The site on this archaeal acylphosphatase poses a mixed chemical problem. Its largely helical surface sets a hydrophobic patch of phenylalanine, valine and isoleucine among charged side chains of both signs. A binder, here a 117-residue nanobody, has to cover greasy atoms while accommodating the charges beside them. All structures are computed rather than measured, and every effect on binding is a prediction drawn from how a structure model scores the interface.

Target sequence: MKKSIRVYITGNIQGIYFRSFIKENSERYNVKGFVRNLEDGRVEVFLEGNSEDVNKMIEVCKIGPKNAQVRDVQTKQEKFQDFKNFKVLHI

Starting nanobody: EVQLVESGGGLVQPGRSLTLSCAASGFAVSIYTMGWYRQAPGKQRELVAAIFEEHIKYADSVKGRFTISRDNAKNSIYLQMNSLRPEDTALYYCAAKEPGALEYQYWGQGTQVTVSS

In silico complex, binder last:
């Protein structure tokens, strides 16, 4: 079963490669969507794929890479968008 | 049916090391998020370390001193605690959840670690 989840991440996200970390893991779990920085300092991640794979990516977002401190992760269910790949979007 | 059993706690002097173990049954540690939590008297329970696949997180207060690991063949996780301090004194719990879940679903009874002269 497919699902689409919008994720908002707050924390001490160092920004060195946080978005690359998300992209690499999304591709590994065959999850589509995007990641981008928001003007308010949060990171937005859109995750679309099989429910189990999306759940793995949500957990990856909560854990974060070694040098980041993820303080909060909020999720919102979304309609299926039919993303074909996973992209890092620029502001 | 799901059980988590901690062991390895004890009384140790500051600066010494201790290894905690958590044996799981009823699910595979390889597919869940596993964590170590601790609670000192009068304090809120706090995350010490979590592991999901190759992804590992530590509380800042233990980074560089504690190491979480997993042995899939023994269906167990471990916490190597080095350079122990009196403030590490707490009841240590093993916990498990499905990846992505808001809260940990399964908890052990805990193993006491006391760091004192």
């Amino acid at each position: 079963m497919k699902k689409s989840i919008r994720v908002y991440i707050t924390g001490n996200i160092q920004g060195i490669y946080f978005r690359s970390f998300i992209k690499e893991n999304s591709e590994r779990y065959n999850v589509k969507g995007f990641v981008r920085n928001l003007e308010d300092g949060r990171v937005e991640v859109f995750l679309e794929g099989n429910s189990e794979d999306v759940n793995k990516m949500i957990e990856v977002c909560k854990i974060g890479p070694k040098n980041a401190q993820v303080r909060d992760v909020q999720t919102k269910q979304e309609k299926f968008q039919d993303f074909k790949n996973f992209k890092v979007l620029h502001i | 049916e799901v059980q988590l059993v901690e062991s390895g706690g004890g009384l140790v002097q500051p600066g010494r090391s201790l290894t905690l173990s958590c044996a799981a049954s009823g699910f595979a540690v390889s597919i869940y998020t596993m964590g170590w939590y601790r609670q000192a008297p009068g304090k809120q329970r706090e995350l010490v370390a979590a592991i999901f696949e190759e992804h590992i997180k530590y509380a800042d207060s233990v980074k560089g001193r504690f190491t979480i690991s997993r042995d899939n063949a023994k269906n167990s996780i471990y916490l190597q605690m080095n350079s122990l301090r009196p403030e590490d004194t707490a009841l240590y719990y093993c916990a498990a959840k499905e990846p992505g879940a808001l809260e940990y679903q399964y908890w052990g009874q805990g193993t006491q670690v006391t760091v004192s002269s």

Residues are numbered sequentially along each chain, not by an antibody scheme. In the starting model, the nanobody's second binding loop, CDR2, covers target Phe21, Val60 and Ile63 and reaches target Arg28. CDR3 meets target Glu59 and Lys62, and CDR1 also touches Glu59.

## Design 1: binder positions 52 and 54

Changing phenylalanine 52 to leucine and glutamate 54 to glutamine gives a design that scores far below the start. In CDR2, Phe52 originally rests against target Lys56, Glu59 and Val60, while Glu54 forms a salt bridge with target Arg28. The variant has no reliable predicted placement, and losing either the ring or the charge could be responsible.

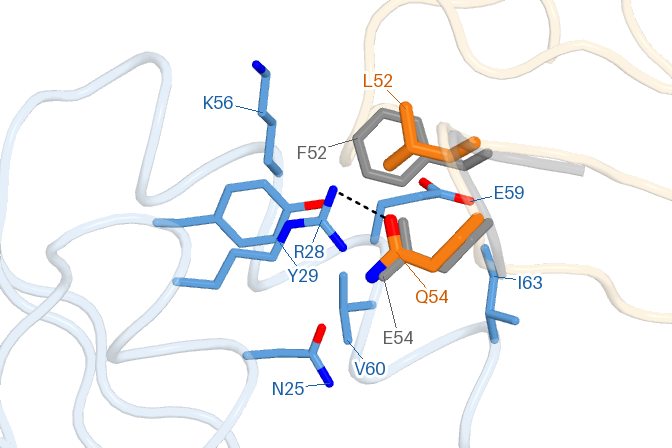
Phenylalanine 52 to leucine and glutamate 54 to glutamine, with old side chains gray, new ones orange and target residues, including Arg28, Lys56 and Val60, blue. Only one of the repeated predictions is pictured each time, with dashes for its possible hydrogen bonds; the text goes by what most predictions agree on, which may be fewer bonds.

## Design 2: binder positions 33 and 101

With threonine 33 to phenylalanine and alanine 101 to aspartate, the score falls far below the start. Thr33 in CDR1 hydrogen-bonds to target Glu59, and Ala101 in CDR3 bonds through its backbone to target Lys62. Phenylalanine adds bulk and removes the hydroxyl, a plausible cost, but the new complex is uncertain and neither replacement is tested alone.

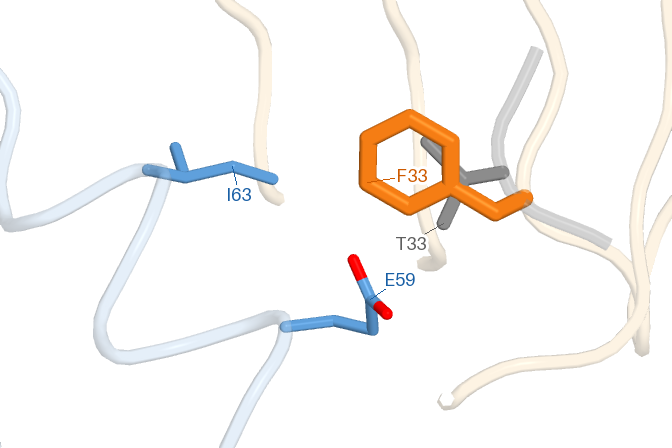
Threonine 33 to phenylalanine, beside target Glu59 and Ile63.

## Design 3: binder positions 58 and 100

Tyrosine 58 to isoleucine, paired with glycine 100 to alanine, scores far below the start. Tyr58 in CDR2 only grazes target Gln69, whereas the backbone of Gly100 in CDR3 hydrogen-bonds to target Glu59 and Lys62. Even a methyl group might disturb so close an approach, though the variant cannot be placed reliably and either replacement may contribute.

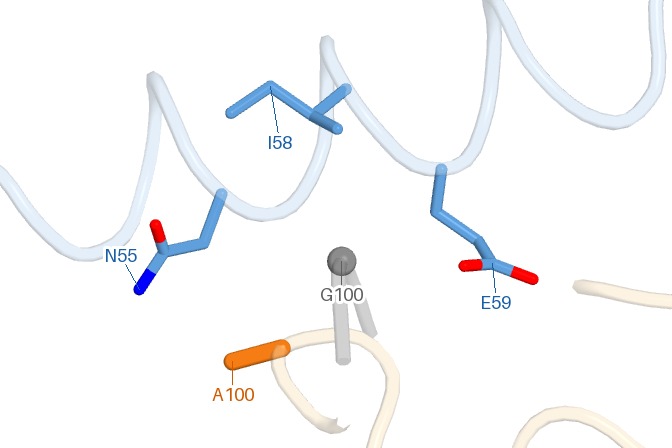
Glycine 100 to alanine, near target Asn55, Ile58 and Glu59.

## Design 4: binder positions 53 and 99

This design combines glutamate 53 to methionine with proline 99 to aspartate and scores far below the start. Glu53 in CDR2 pairs with target Arg28 and hydrogen-bonds to target Tyr29, while Pro99 in CDR3 lies against target Glu59. No dependable new contacts emerge. Methionine cannot keep the salt bridge and aspartate would bring one acid near another, so both are suspect.

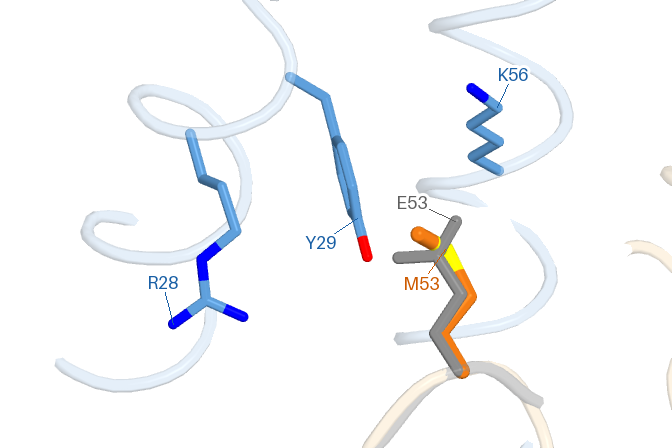
Glutamate 53 to methionine, with target Arg28, Tyr29 and Lys56.

## Design 5: binder positions 97 and 99

Lysine 97 to glutamate and proline 99 to leucine, both in CDR3, together score far below the start. Lys97 forms a salt bridge with target Glu59 while sitting near the like charge of target Lys62. Glu97 reverses this, pairing with Lys62 and facing repulsion from Glu59. Leu99 retains proline's contact with Glu59 and adds target Asn55.

Elsewhere, binder Thr33 loses its packing against Glu59, and binder Gly100 its backbone bond to Lys62. The exchange looks even in charge terms, but the two replacements appear to unsettle their neighbours.

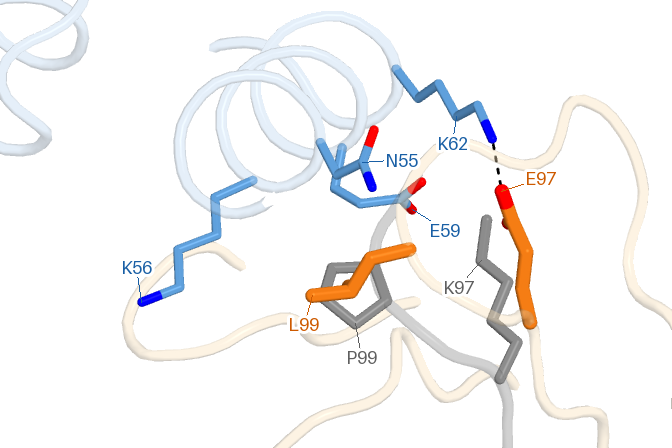
Lysine 97 to glutamate and proline 99 to leucine, among target Asn55, Lys56, Glu59 and Lys62.

## Design 6: binder position 52

On its own, phenylalanine 52 to tyrosine scores far below the start. The original ring nestles against target Lys56, Glu59 and Val60, and adding a hydroxyl is enough to leave the complex uncertain. The likely reading is a snug spot with little room for an extra polar atom.

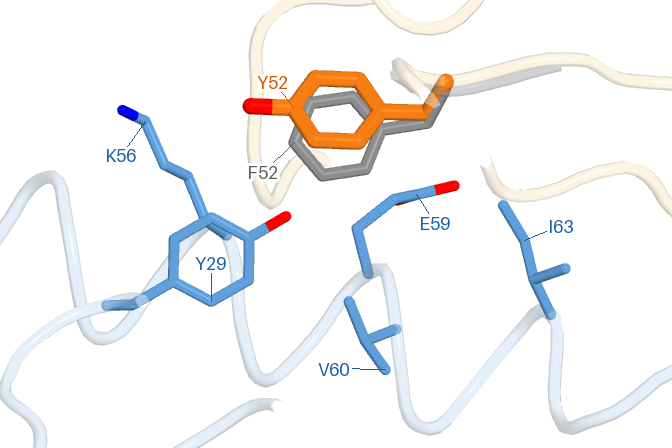
Phenylalanine 52 to tyrosine, overlaid on the earlier design's pose near target Lys56, Glu59 and Val60.

## Design 7: binder position 53

Changing glutamate 53 to tyrosine puts the score far below the start. Glutamate engages target Arg28 by charge and target Tyr29 by hydrogen bonding and packing. A neutral ring gives up the salt bridge and may be hard to fit, although the prediction is too unsure to show where it goes.

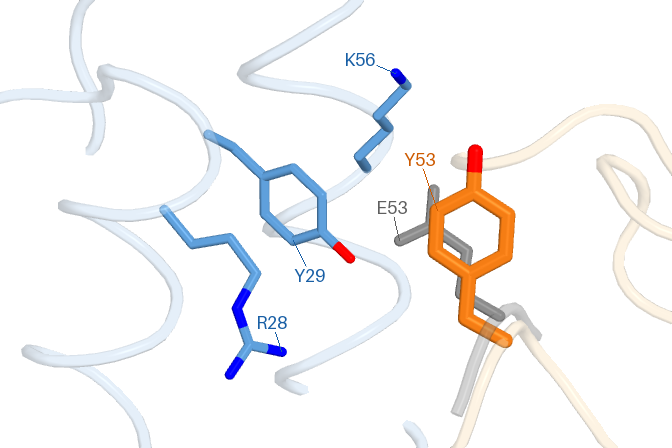
Glutamate 53 to tyrosine, beside target Arg28, Tyr29 and Lys56.

## Design 8: binder position 100

The replacement of glycine 100 to leucine scores far below the start. Glycine's backbone bonds to target Glu59 and Lys62, while the leucine variant finds no convincing arrangement. Having no side chain, glycine can approach closely and adopt backbone angles that other residues resist, and either property could matter here.

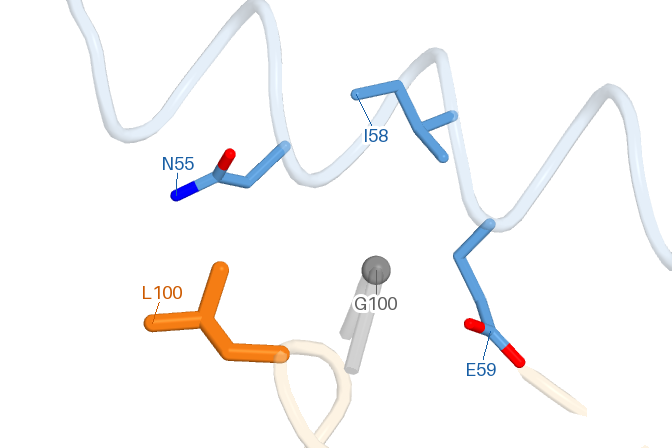
Glycine 100 to leucine, near target Asn55, Ile58 and Glu59.

## Design 9: binder positions 54 and 99

Together, glutamate 54 to proline and proline 99 to leucine score far below the start. They remove the Glu54 salt bridge to target Arg28 and the proline ring lying against target Glu59. Because proline restricts the backbone, both loops may change shape, but the uncertain model cannot separate the effects.

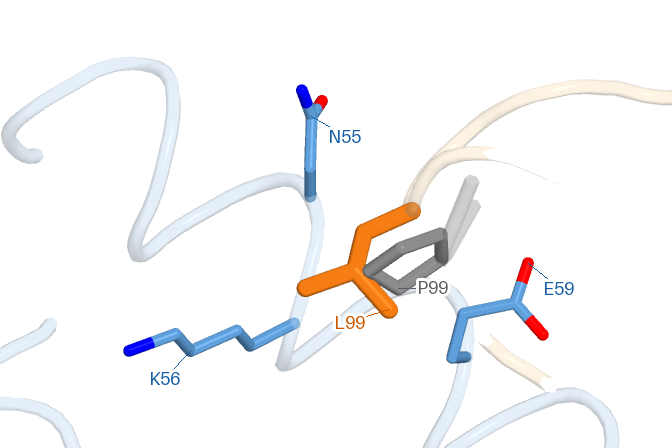
Proline 99 to leucine, with target Asn55, Lys56 and Glu59.

## Design 10: binder positions 28 and 31

Alanine 28 to threonine with isoleucine 31 to glutamate scores above the start, and both replacements carry forward in the best design so far. Neither CDR1 position makes a consistent contact with the target before or after. The loop becomes more polar, but the contacts do not explain the gain, and neither replacement can be credited alone.

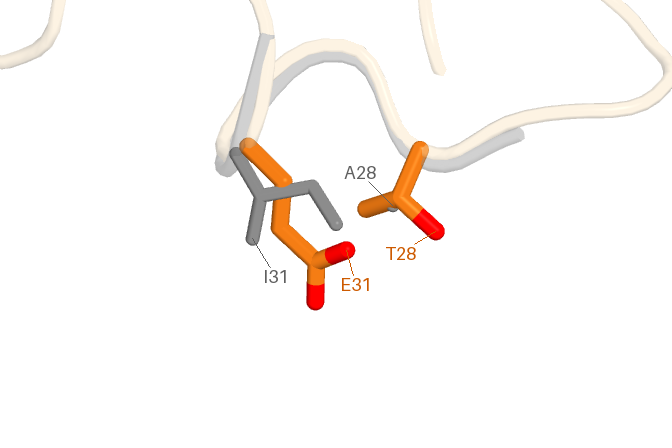
Alanine 28 to threonine and isoleucine 31 to glutamate, with no target residue near enough to draw.

## Design 11: binder positions 52 and 56

With phenylalanine 52 to asparagine and isoleucine 56 to valine, the design scores far below the best so far. Binder Ile56 only brushes target Ile63, whereas Phe52 sits against target Lys56, Glu59 and Val60. Trading that ring for a small polar amide seems the likelier cause, though it is not isolated and the new geometry is unreliable.

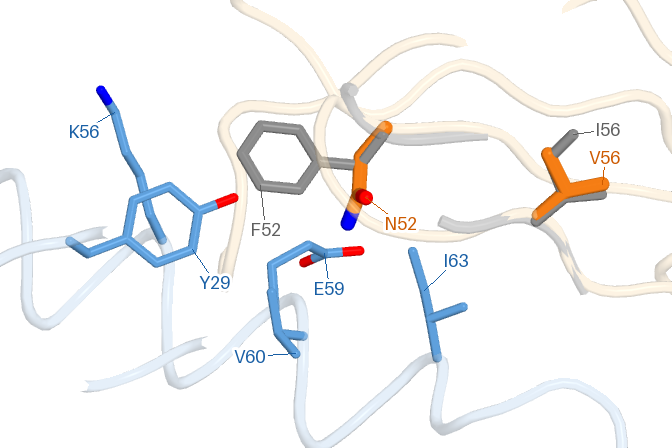
Phenylalanine 52 to asparagine and isoleucine 56 to valine, overlaid on the earlier design's pose near target Lys56, Glu59, Val60 and Ile63.

## Design 12: binder position 57

Lysine 57 to leucine scores about level with the best design so far and is not kept. In CDR2, Lys57 lies along target Ile63 and hydrogen-bonds to the backbone of target Val70. Leucine merely skims Ile63, and binder Phe52 loses contact with target Val60. That these losses cost so little suggests that some modelled contacts are dispensable.

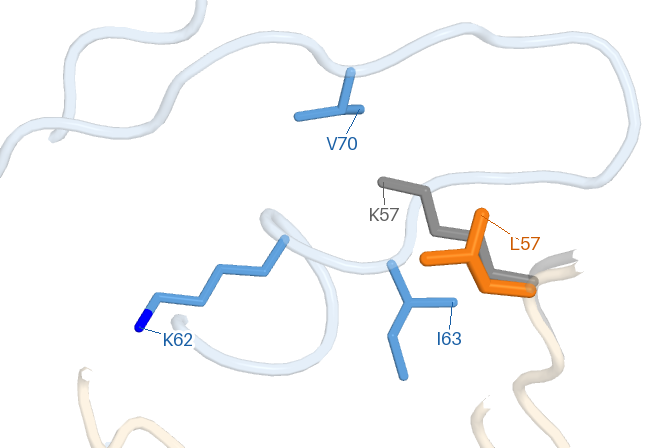
Lysine 57 to leucine, beside target Lys62, Ile63 and Val70.

## Design 13: binder position 100

Tried with the new CDR1, glycine 100 to leucine scores far below the best design so far. The backbone bonds to target Glu59 and Lys62 again give way to an uncertain complex. The difficulty appears local, since the CDR1 replacements do not relieve it.

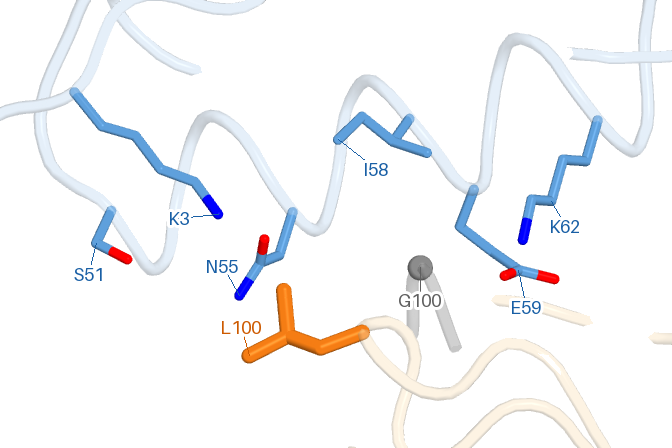
Glycine 100 to leucine, overlaid on the earlier design's pose near target Asn55, Ile58, Glu59 and Lys62.

## Design 14: binder position 52

In the same background, phenylalanine 52 to tyrosine scores far below the best design so far. Phenylalanine fits against target Lys56, Glu59 and Val60, but with tyrosine the model again cannot settle on a placement. An aromatic ring alone is apparently not enough.

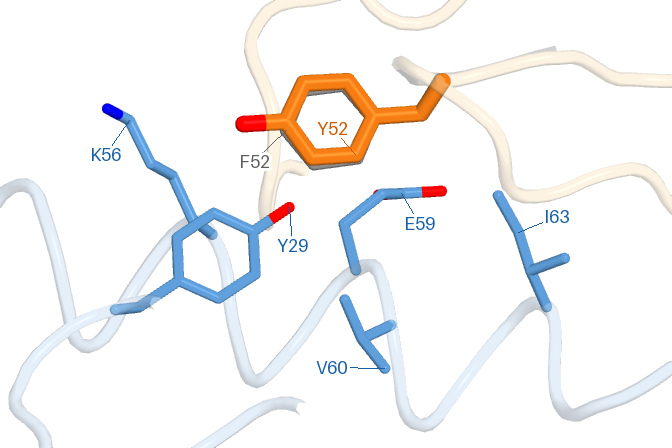
Phenylalanine 52 to tyrosine, among target Tyr29, Lys56, Glu59, Val60 and Ile63.

## Design 15: binder position 53

Changing glutamate 53 to leucine gives a score below the best design so far. Leucine stays against target Tyr29 but loses the hydrogen bond to it and the salt bridge to target Arg28. Binder His55 picks up a hydrogen bond to Tyr29. This partial compensation may explain why the drop is milder than with tyrosine at position 53.

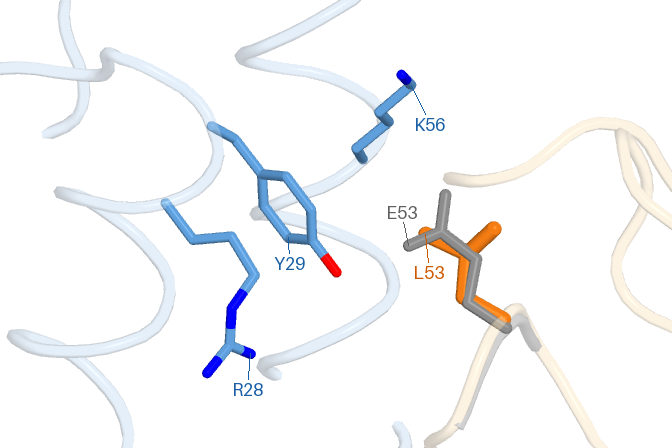
Glutamate 53 to leucine, with target Arg28, Tyr29 and Lys56.

## Design 16: binder position 55

Histidine 55 to phenylalanine scores above the best design so far and is carried forward. In CDR2, His55 touches target Phe21, Val60 and Ile63 and hydrogen-bonds to target Asn25. Phenylalanine gives up that bond but rests against all of these residues. A nonpolar ring probably suits this hydrophobic patch well enough to outweigh the loss, as it has no nitrogens to pull away from water.

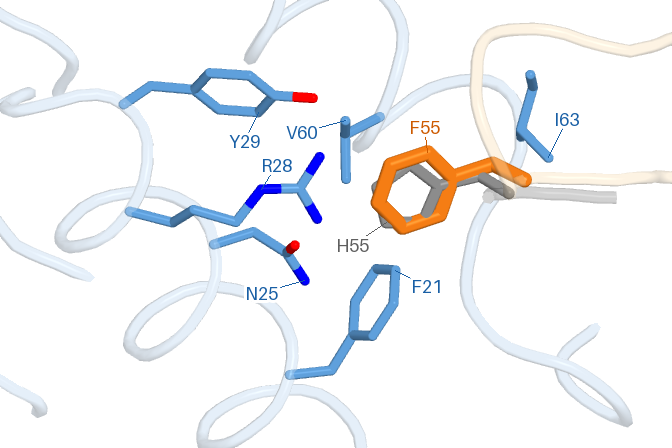
Histidine 55 to phenylalanine, among target Phe21, Asn25, Val60 and Ile63.

## Design 17: binder position 99

With proline 99 to arginine, the score lands far below the best design so far. Proline lies against target Glu59, and although arginine could in principle pair with that acid, no trustworthy complex results. Designs containing aspartate or leucine here also fare poorly, which is consistent with proline helping to shape CDR3.

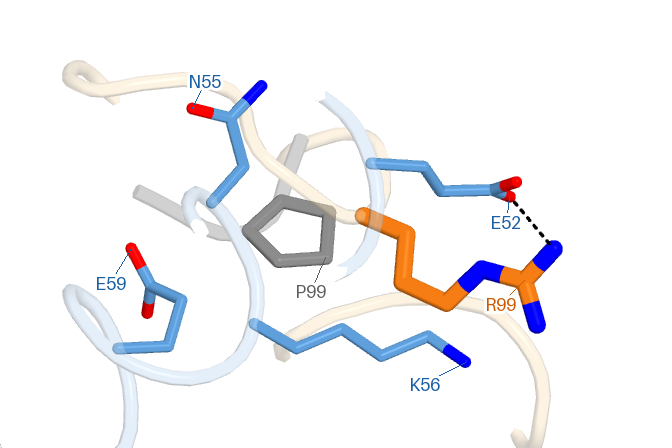
Proline 99 to arginine, near target Glu52, Asn55, Lys56 and Glu59.

## Design 18: binder position 102

Leucine 102 to aspartate lifts the score above the best design so far and is kept. This CDR3 leucine makes only glancing contact with target Lys62, whereas aspartate forms a salt bridge with it. Binder Gly100 loses its backbone bond to the same lysine, so the charge pair appears to be worth more than the bond given up.

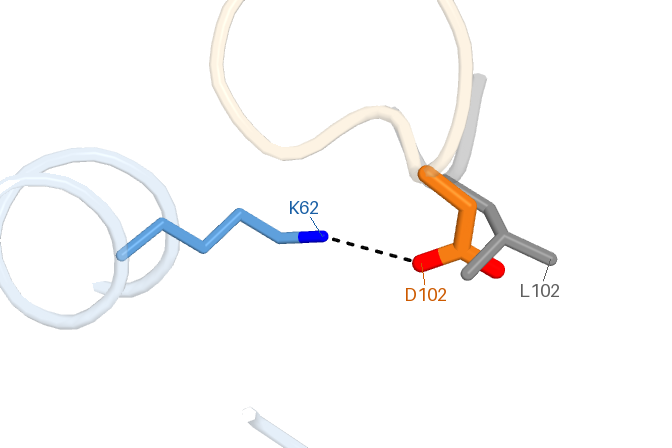
Leucine 102 to aspartate, beside target Lys62.

## The final design

Design 18 is the best overall, scoring far above the start with a confidently predicted interface. It carries alanine 28 to threonine, isoleucine 31 to glutamate, histidine 55 to phenylalanine and leucine 102 to aspartate.

Final nanobody: EVQLVESGGGLVQPGRSLTLSCAASGFTVSEYTMGWYRQAPGKQRELVAAIFEEFIKYADSVKGRFTISRDNAKNSIYLQMNSLRPEDTALYYCAAKEPGADEYQYWGQGTQVTVSS

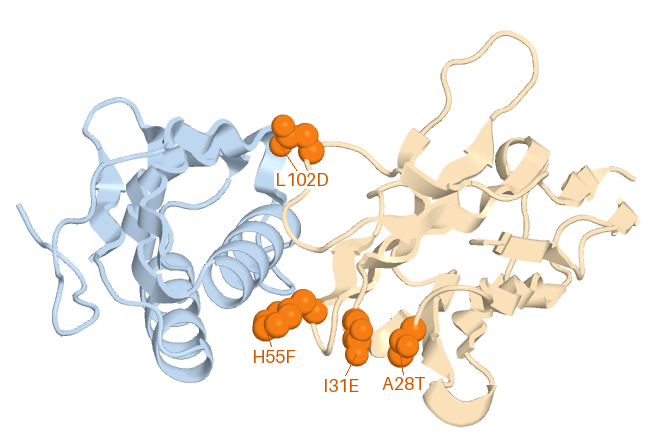
The whole final complex, with the target pale blue, the binder pale orange and side chains that differ from the start as orange spheres.

## What this target wants

The predictions favor nonpolar rings in CDR2, with Phe52 against target Lys56, Glu59 and Val60, and Phe55 over target Phe21, Val60 and Ile63. Beside them, they favor acids facing target Arg28. The evidence is direct for binder Glu53 and weaker for Glu54, which is only replaced in combination.

In CDR3, the predictions favor keeping Pro99 and Gly100 next to target Glu59 and adding an acid at position 102 for target Lys62. Binder Thr33 and Lys97 offer Glu59 a hydroxyl and a positive charge, though neither is tested alone. The polar CDR1 pair Thr28 and Glu31 is favored without a visible contact, and binder position 57 tolerates leucine.

The replacements to avoid, on these predictions, are tyrosine and probably smaller side chains at binder position 52, neutral residues at 53, loss of the proline at 99 and added bulk at 100.